A binder at this site has to cover hydrophobic side chains while accommodating the serines and acidic residues that lie among them, on a surface built from helix, strand and loop. The target is a DUF6883 domain-containing protein from Leptonema, possibly a single domain of it, and the binder is a nanobody (VHH). All structures and effects here come from computational prediction, and real binding may differ.

Target sequence: MNSPAKLPYGDRARIDDSKITDYLLSLSHPVGSGKARFFLALGYDTESLKASLLSLAIAGEVVHHEVSPYGEKYVVDGTIVSPRSKEAYIRTVWIIDRGEKWPRLVTAHPQEAK

Starting nanobody: QVQLQESGGGSVQPGGSLTLSCAASGYPLIVLNTGWFRQAPGKENEGVAAIDGVGRTITYADSVKGRFTISRDNAKDTVYLRMNSLKPEDTAIYYCASVLVNLPWSSGSVYWGQGTQVTVSS

The predicted pose of the binder on its target:
């Protein structure tokens, strides 16, 4: 199974606004609140986080690719530069659902660079 | 990939005004930090103004502060440079340039337009 170096159709990647507002930047989300504390501490709001994650979809490196009957999962890693000018190494997870072409964001979180 | 197309250049008398446009295609403008650079004959390329992908961080060269305004319209994927109080020393080819918001301007991944001439003379 050959994994691409870059996310297929990364320049057409989609992020539902609710993924950002209700999960990645939501301090009250039962699973995502730790992620929200991280991104908010870097100075992100909805628009700026969307910009950084979409840019990562374009330029980030595929580090894991998994094919299933339901679609294809891609783990894409790379560096973001926050509104407070801080660099962070971020892991993102994208899915291209079976029958679809465009990746959609599943999650994002800090990752240790090596 | 992104393509950048400048427009709005031309000739104007000292003290005049021009507005340059930089239309981006290929990537949504929100993922691009965009700037204007200029090169006069026999001189090095210099940065003029820059604006980040979301429009919050704006920088200007000292020589243009108070006279030039950079702005963006994400719905039109266009960055503007409004140039007022133009001087003969503003005469140059003006280039739009962009880099992904997560990359530095020093990276090998800067996208350049073809340039538009601005001439300020009597």
């Amino acid at each position: 199974m050959n994994s691409p170096a870059k996310l297929p159709y990364g320049d057409r990647a989609r992020i539902d606004d609710s993924k950002i507002t209700d999960y990645l930047l939501s301090l009250s989300h039962p699973v995502g609140s730790g992620k929200a504390r991280f991104f908010l501490a870097l100075g992100y709001d909805t628009e700026s986080l969307k910009a950084s994650l979409l840019s990562l979809a374009i330029a980030g490196e595929v580090v894991h690719h998994e094919v299933s009957p339901y679609g294809e999962k891609y783990v894409v890693d790379g560096t973001i530069v926050s509104p407070r000018s801080k660099e962070a190494y971020i892991r993102t997870v994208w899915i291209i659902d079976r029958g679809e072409k465009w990746p959609r964001l599943v999650t994002a979180h800090p990752q240790e660079a090596k | 990939q992104v393509q950048l197309q400048e427009s709005g250049g031309g000739s104007v008398q000292p003290g005049g005004s021009l507005t340059l446009s930089c239309a981006a295609s290929g990537y949504p403008l929100i993922v691009l930090n965009t700037g204007w650079f200029r090169q006069a004959p026999g001189k090095e390329n210099e940065g003029v103004a820059a604006i980040d992908g979301v429009g919050r961080t704006i920088t200007y060269a000292d020589s243009v502060k108070g006279r030039f305004t950079i702005s963006r319209d994400n719905a039109k994927d266009t960055v503007y440079l409004r140039m007022n109080s133009l001087k003969p020393e503003d005469t140059a080819i003006y280039y739009c340039a962009s880099v992904l918001v997560n990359l530095p301007w020093s990276s090998g991944s800067v996208y350049w337009g073809q340039g538009t001439q601005v001439t300020v003379s009597s």

Numbering runs sequentially along each chain, without an antibody scheme. In the starting design, CDR1 residues Y27, I30 and V31 cover the target's D11, A51, L54, S55 and I58. In CDR2, V54 and R56 face target D45, E47 and S48. In CDR3, L100 rests on target I58, while N102 sits between target S52 and the T79–V81 strand. Each variant is compared with the working design, the best one up to that point.

## Position 31: leucine

V31→L in CDR1 ranks far worse than the starting design. Valine lies against L54 and S55 on the target helix, whereas with leucine the nanobody has no reliable predicted placement. Leucine is also hydrophobic, but it is longer and branches farther from the backbone, so the spot may call for valine's compact shape.

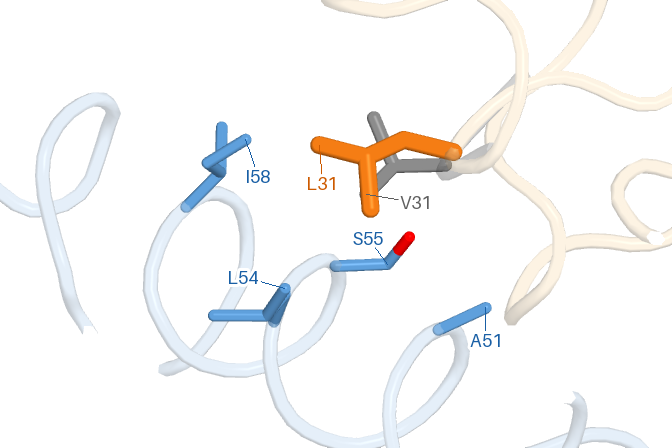
V31→L beside target A51, L54, S55 and I58, with the old side chain gray, the new one orange and target residues blue. These views use one predicted model apiece and draw its polar contacts as dashes; some don't hold up in repeat predictions, and the text doesn't count them.

## Position 102: isoleucine

N102→I in CDR3 leaves the ranking about level. Asparagine hydrogen-bonds to target S52 and to the backbone of S52 and V81, and touches T79 and I80. Isoleucine instead nestles against target S52, S55, L56 and I80, with a main-chain hydrogen bond to V81. Added packing seems to offset the lost polar side chain. The working design keeps N102.

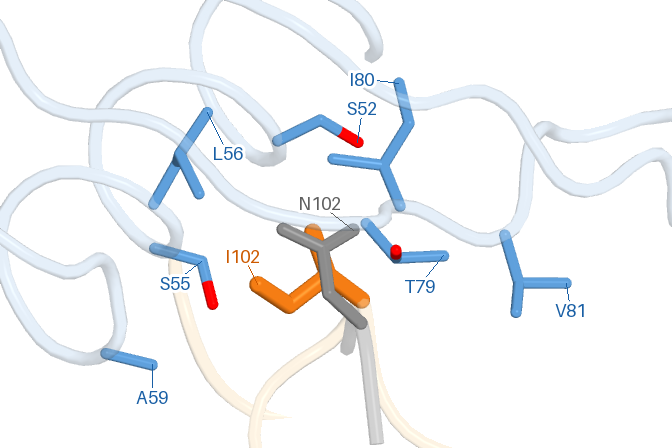
N102→I among target S52, S55, L56, I80 and V81.

## Position 54: lysine

In CDR2, V54→K brings a large predicted loss. Valine rests on target E47 and S48, and the lysine variant cannot be placed with confidence. A positive charge looks like a natural partner for E47, but a nearby acid does not ensure that a long, flexible side chain can pair with it.

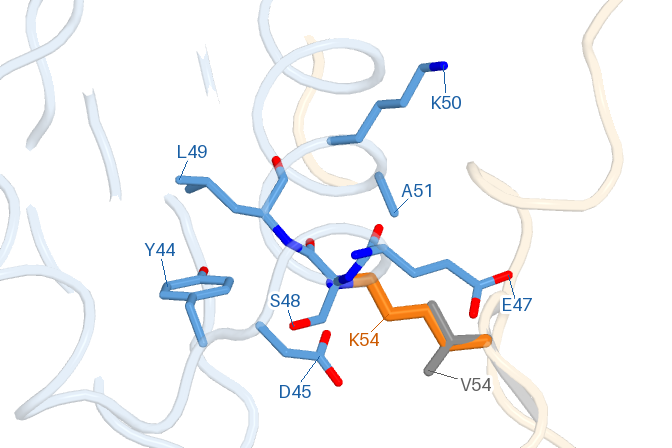
V54→K laid onto the earlier design's pose, near target D45, E47, S48 and K50.

## Position 27: phenylalanine

The predicted effect of Y27→F is strongly negative. This CDR1 tyrosine lies against target D11 and I58, and removing only its hydroxyl leaves the complex uncertain. A polar tip may suit the neighborhood of D11, but no hydrogen bond is seen, and the contacts do not explain so large a loss.

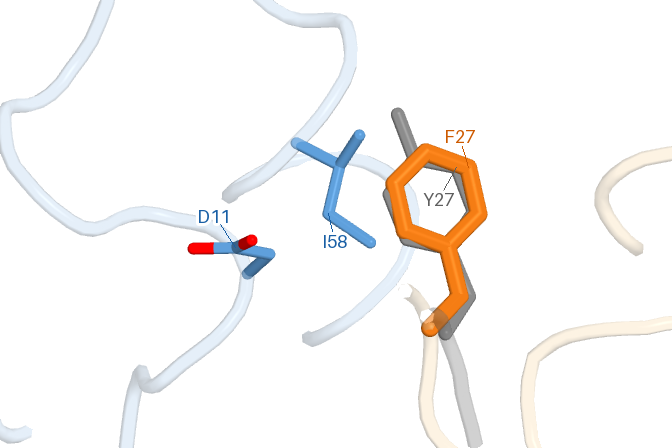
Y27→F next to target D11 and I58.

## Position 27: glutamate

Y27→E ranks far worse, and no dependable binding mode emerges. Glutamate removes the ring that covers target I58 and brings a negative charge toward target D11. Either could contribute, though the phenylalanine result shows that a ring alone is not enough.

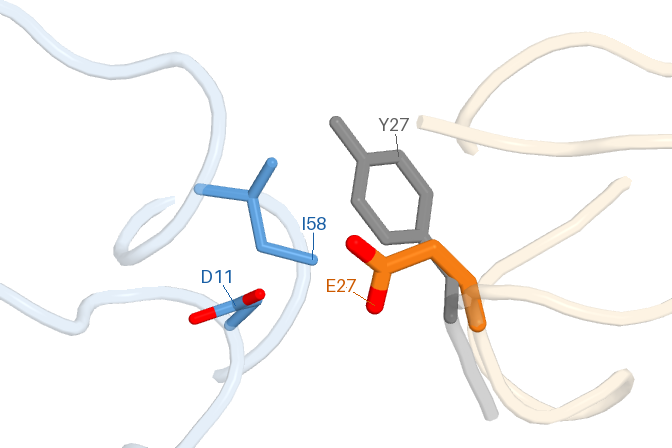
Y27→E with target D11 and I58.

## Position 104: arginine

P104→R in CDR3 gives a predicted gain. Proline has no consistent contact with the target, whereas arginine forms a salt bridge with target E87 and a hydrogen bond to the backbone of S85. The binder's N102 gives up its bond to the target V81 backbone, but the new reach along the strand apparently outweighs that. R104 enters the working design.

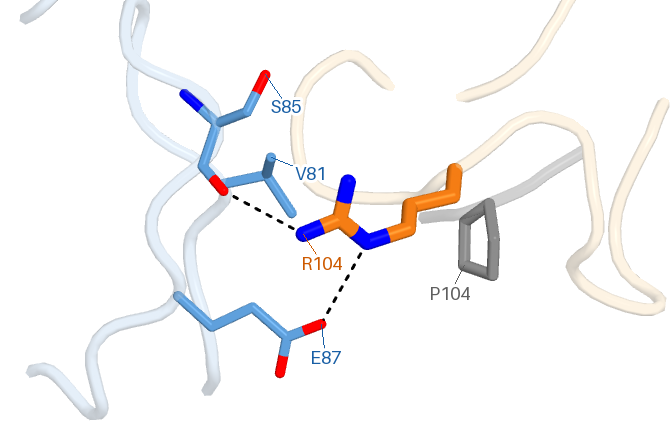
P104→R alongside target V81, S85 and E87.

## Positions 30 and 56: phenylalanine and isoleucine

Together, I30→F and R56→I produce a large predicted loss. In the working design, I30 in CDR1 touches target A51, and R56 in CDR2 forms salt bridges with target D45 and E47. The double variant has no convincing placement. It adds bulk and removes a charge at once, so this comparison cannot assign the loss to either mutation.

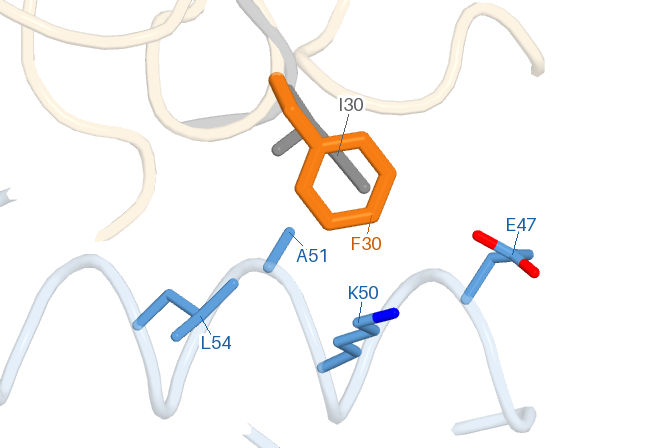
I30→F near target E47, K50, A51 and L54.

## Position 56: isoleucine

On its own, R56→I ranks far worse. Isoleucine cannot replace the salt bridges to target D45 and E47, and the nanobody's position again becomes uncertain. Charge pairing here probably anchors CDR2. This mutation is enough to account for the preceding loss, which leaves the effect of I30→F unknown.

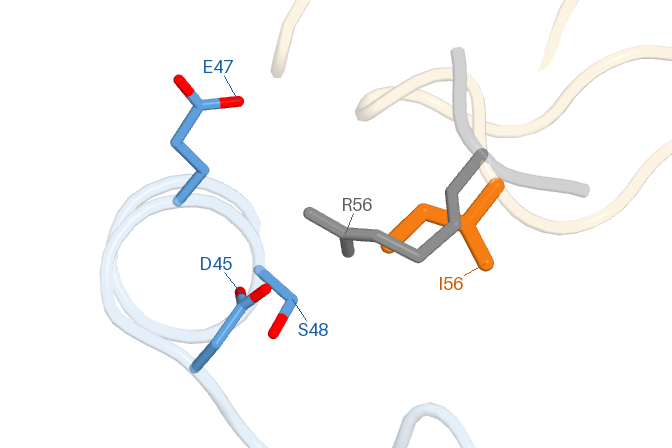
R56→I facing target D45, E47 and S48.

## Position 102: tryptophan

N102→W has a strongly negative predicted effect. In the working design, asparagine hydrogen-bonds to target S52 and S55 and lies against I80. With tryptophan, no well-defined complex is predicted. Since isoleucine is tolerated, the likelier problem is size: an indole may not fit between the target's helix and strand.

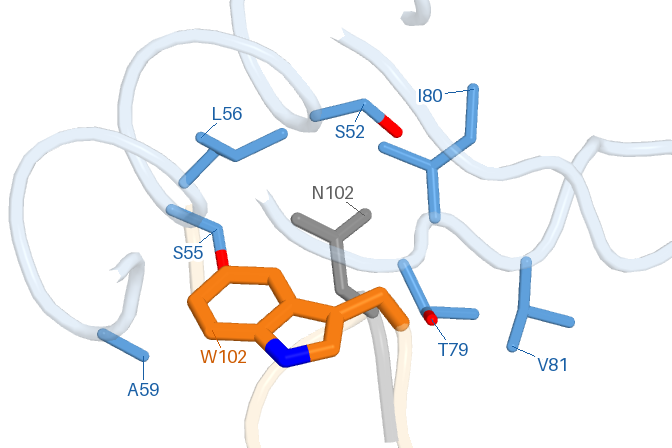
N102→W laid onto the earlier design's pose, among target S52, S55, L56, I80 and V81.

## Position 104: phenylalanine

With R104→F, the ranking is essentially unchanged. The salt bridge to target E87 and the hydrogen bond to S85 give way to a ring lying against target V81 and E87. Positive charge thus appears optional if the side chain can engage the strand in another way. R104 stays in the working design.

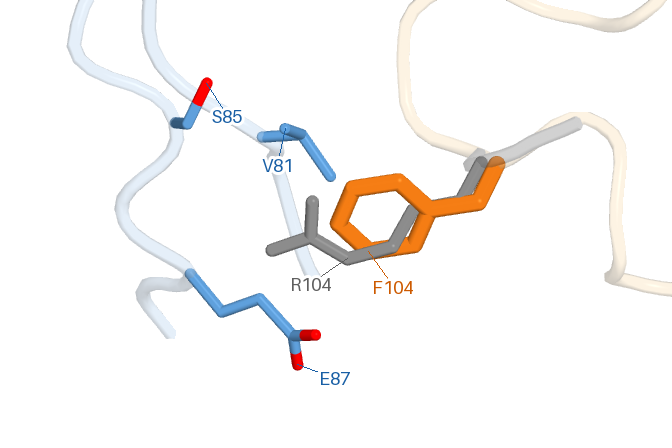
R104→F beside target V81, S85 and E87.

## Position 103: tyrosine

L103→Y in CDR3 ranks better. Leucine only grazes target V81, while tyrosine settles against A59 on the target helix. Alanine's small side chain leaves a surface that a broad ring can cover, which plausibly explains the gain. Y103 is carried forward with R104.

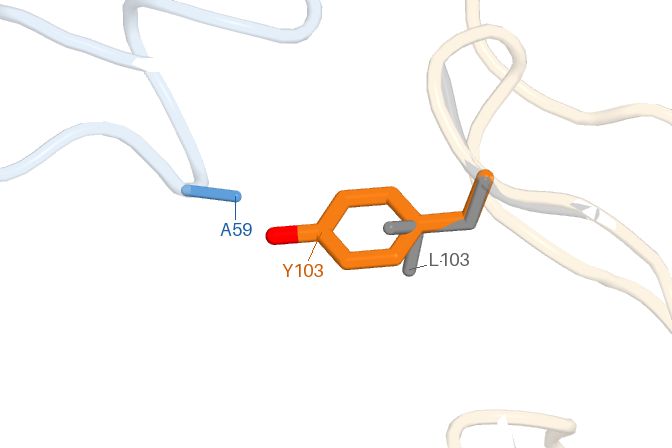
L103→Y next to target A59.

## Positions 26 and 53: isoleucine and alanine

The combined predicted effect of G26→I and G53→A is positive. Position 26 in CDR1 only brushes target D11 before and after, and position 53 in CDR2 has no persistent target contact in either form. Elsewhere, the binder's V101 gains contact with target S52, while its I30 loses contact with target A51.

Replacing glycines restricts the backbone, so the loops may be stiffened or subtly shifted. Direct contacts do not explain the gain, and neither mutation can be credited alone. Both join the working design.

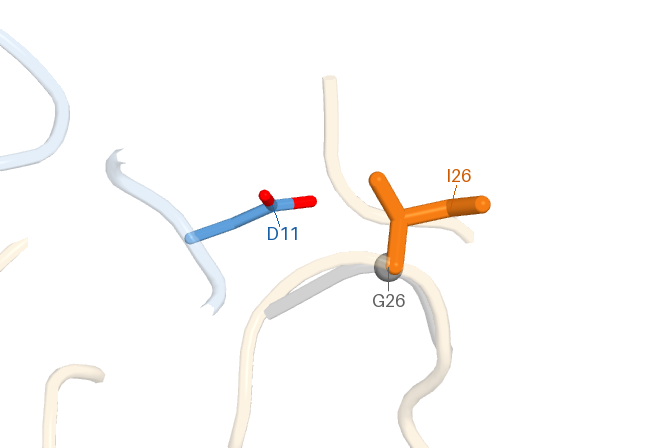
G26→I near target D11.

## Position 104: proline

Restoring the starting residue with R104→P causes a large predicted loss. The interactions with target S85 and E87 disappear, and proline supplies no lasting contact in their place. This supports the view that reaching the strand still matters after the intervening mutations.

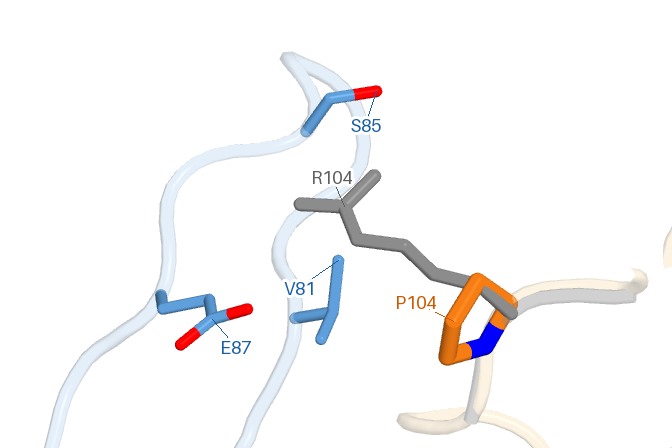
R104→P with target V81, S85 and E87.

## Position 104: glycine

R104→G ranks far worse. The links to target S85 and E87 are lost, and the disruption spreads along CDR3: V101 leaves target A51 and S52, and N102 loses its hydrogen bond to the S52 backbone. Glycine may loosen the loop. However, rigid proline also fares poorly while arginine and phenylalanine are comparable, so the common factor seems to be contact with the strand.

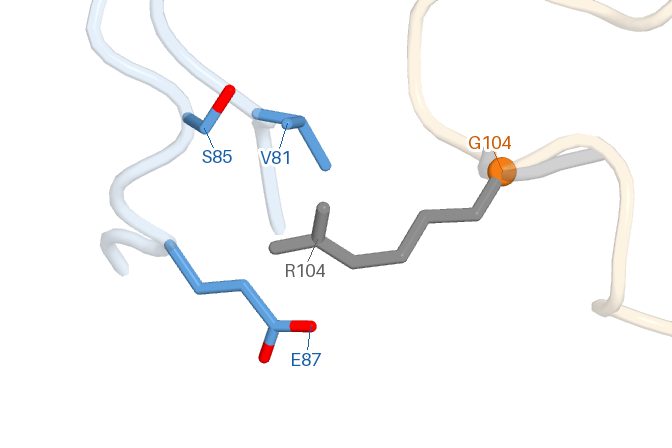
R104→G alongside target V81, S85 and E87.

## Position 31: glutamate

A large predicted loss follows V31→E. Valine now lies against target L54, S55 and I58, and the glutamate variant has no trustworthy placement. Burying a carboxylate on this mostly hydrophobic patch would be costly. Together with the leucine result, this suggests that the position needs a side chain both small and nonpolar.

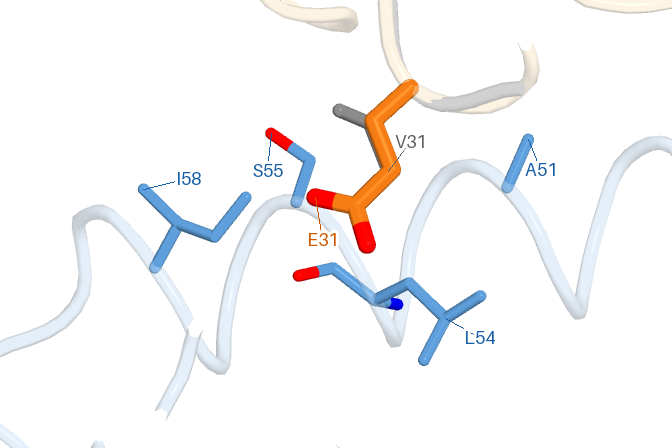
V31→E laid onto the earlier design's pose, by target A51, L54, S55 and I58.

## Position 54: tyrosine

V54→Y ranks worse. Valine contacts target E47, whereas tyrosine lies against target S48 and A51 instead. The ring finds a surface, but the exchange is apparently unfavorable. As lysine also loses here, a compact side chain may fit best, and V54 is kept.

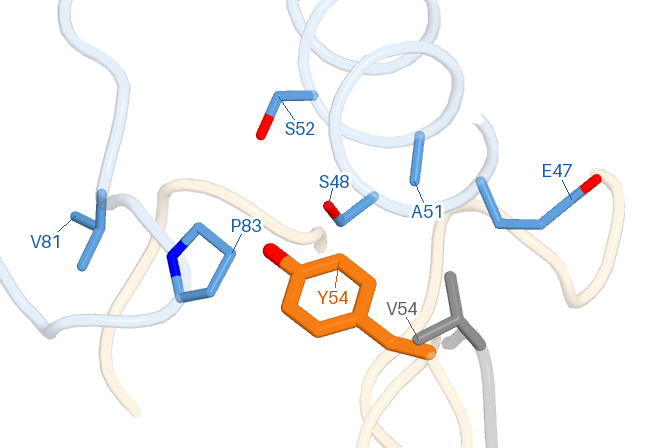
V54→Y near target E47, S48, A51 and S52.

## The resulting design

The best design overall carries G26→I, G53→A, L103→Y and P104→R. It ranks far better than the starting nanobody, and its interface is predicted with confidence.

Final sequence: QVQLQESGGGSVQPGGSLTLSCAASIYPLIVLNTGWFRQAPGKENEGVAAIDAVGRTITYADSVKGRFTISRDNAKDTVYLRMNSLKPEDTAIYYCASVLVNYRWSSGSVYWGQGTQVTVSS

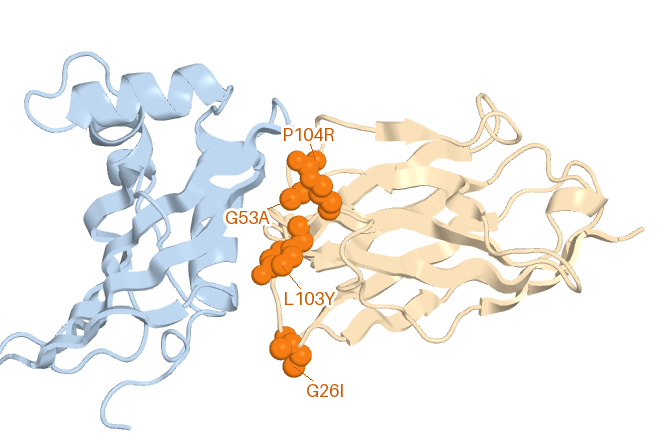
The whole final complex, with the target pale blue, the binder pale orange and side chains that differ from the start as orange spheres.

## What the predictions favor

On the target helix, the predictions favor closely fitted, largely hydrophobic coverage. The binder's small V31 sits on target L54, S55 and I58, with Y27 and L100 also on I58. In CDR3, V101 covers target A51 and S52, and the ring of Y103 covers target A59. At the acidic patch, they favor arginine at binder position 56, paired with target D45 and E47, and a compact valine at 54.

Between helix and strand, binder position 102 suits a medium-sized side chain, either hydrogen-bonding asparagine or nonpolar isoleucine. Position 104 does best with enough reach to engage the strand around target E87, through arginine's charge or phenylalanine's ring. The binder's I26 and A53 are favored as a pair over glycines, despite making little direct contact.

The mutations to avoid are those that lengthen or charge the valines at 31 and 54, replace Y27 even with phenylalanine, trade R56 for a hydrophobic residue, put tryptophan at 102, or leave proline or glycine at 104.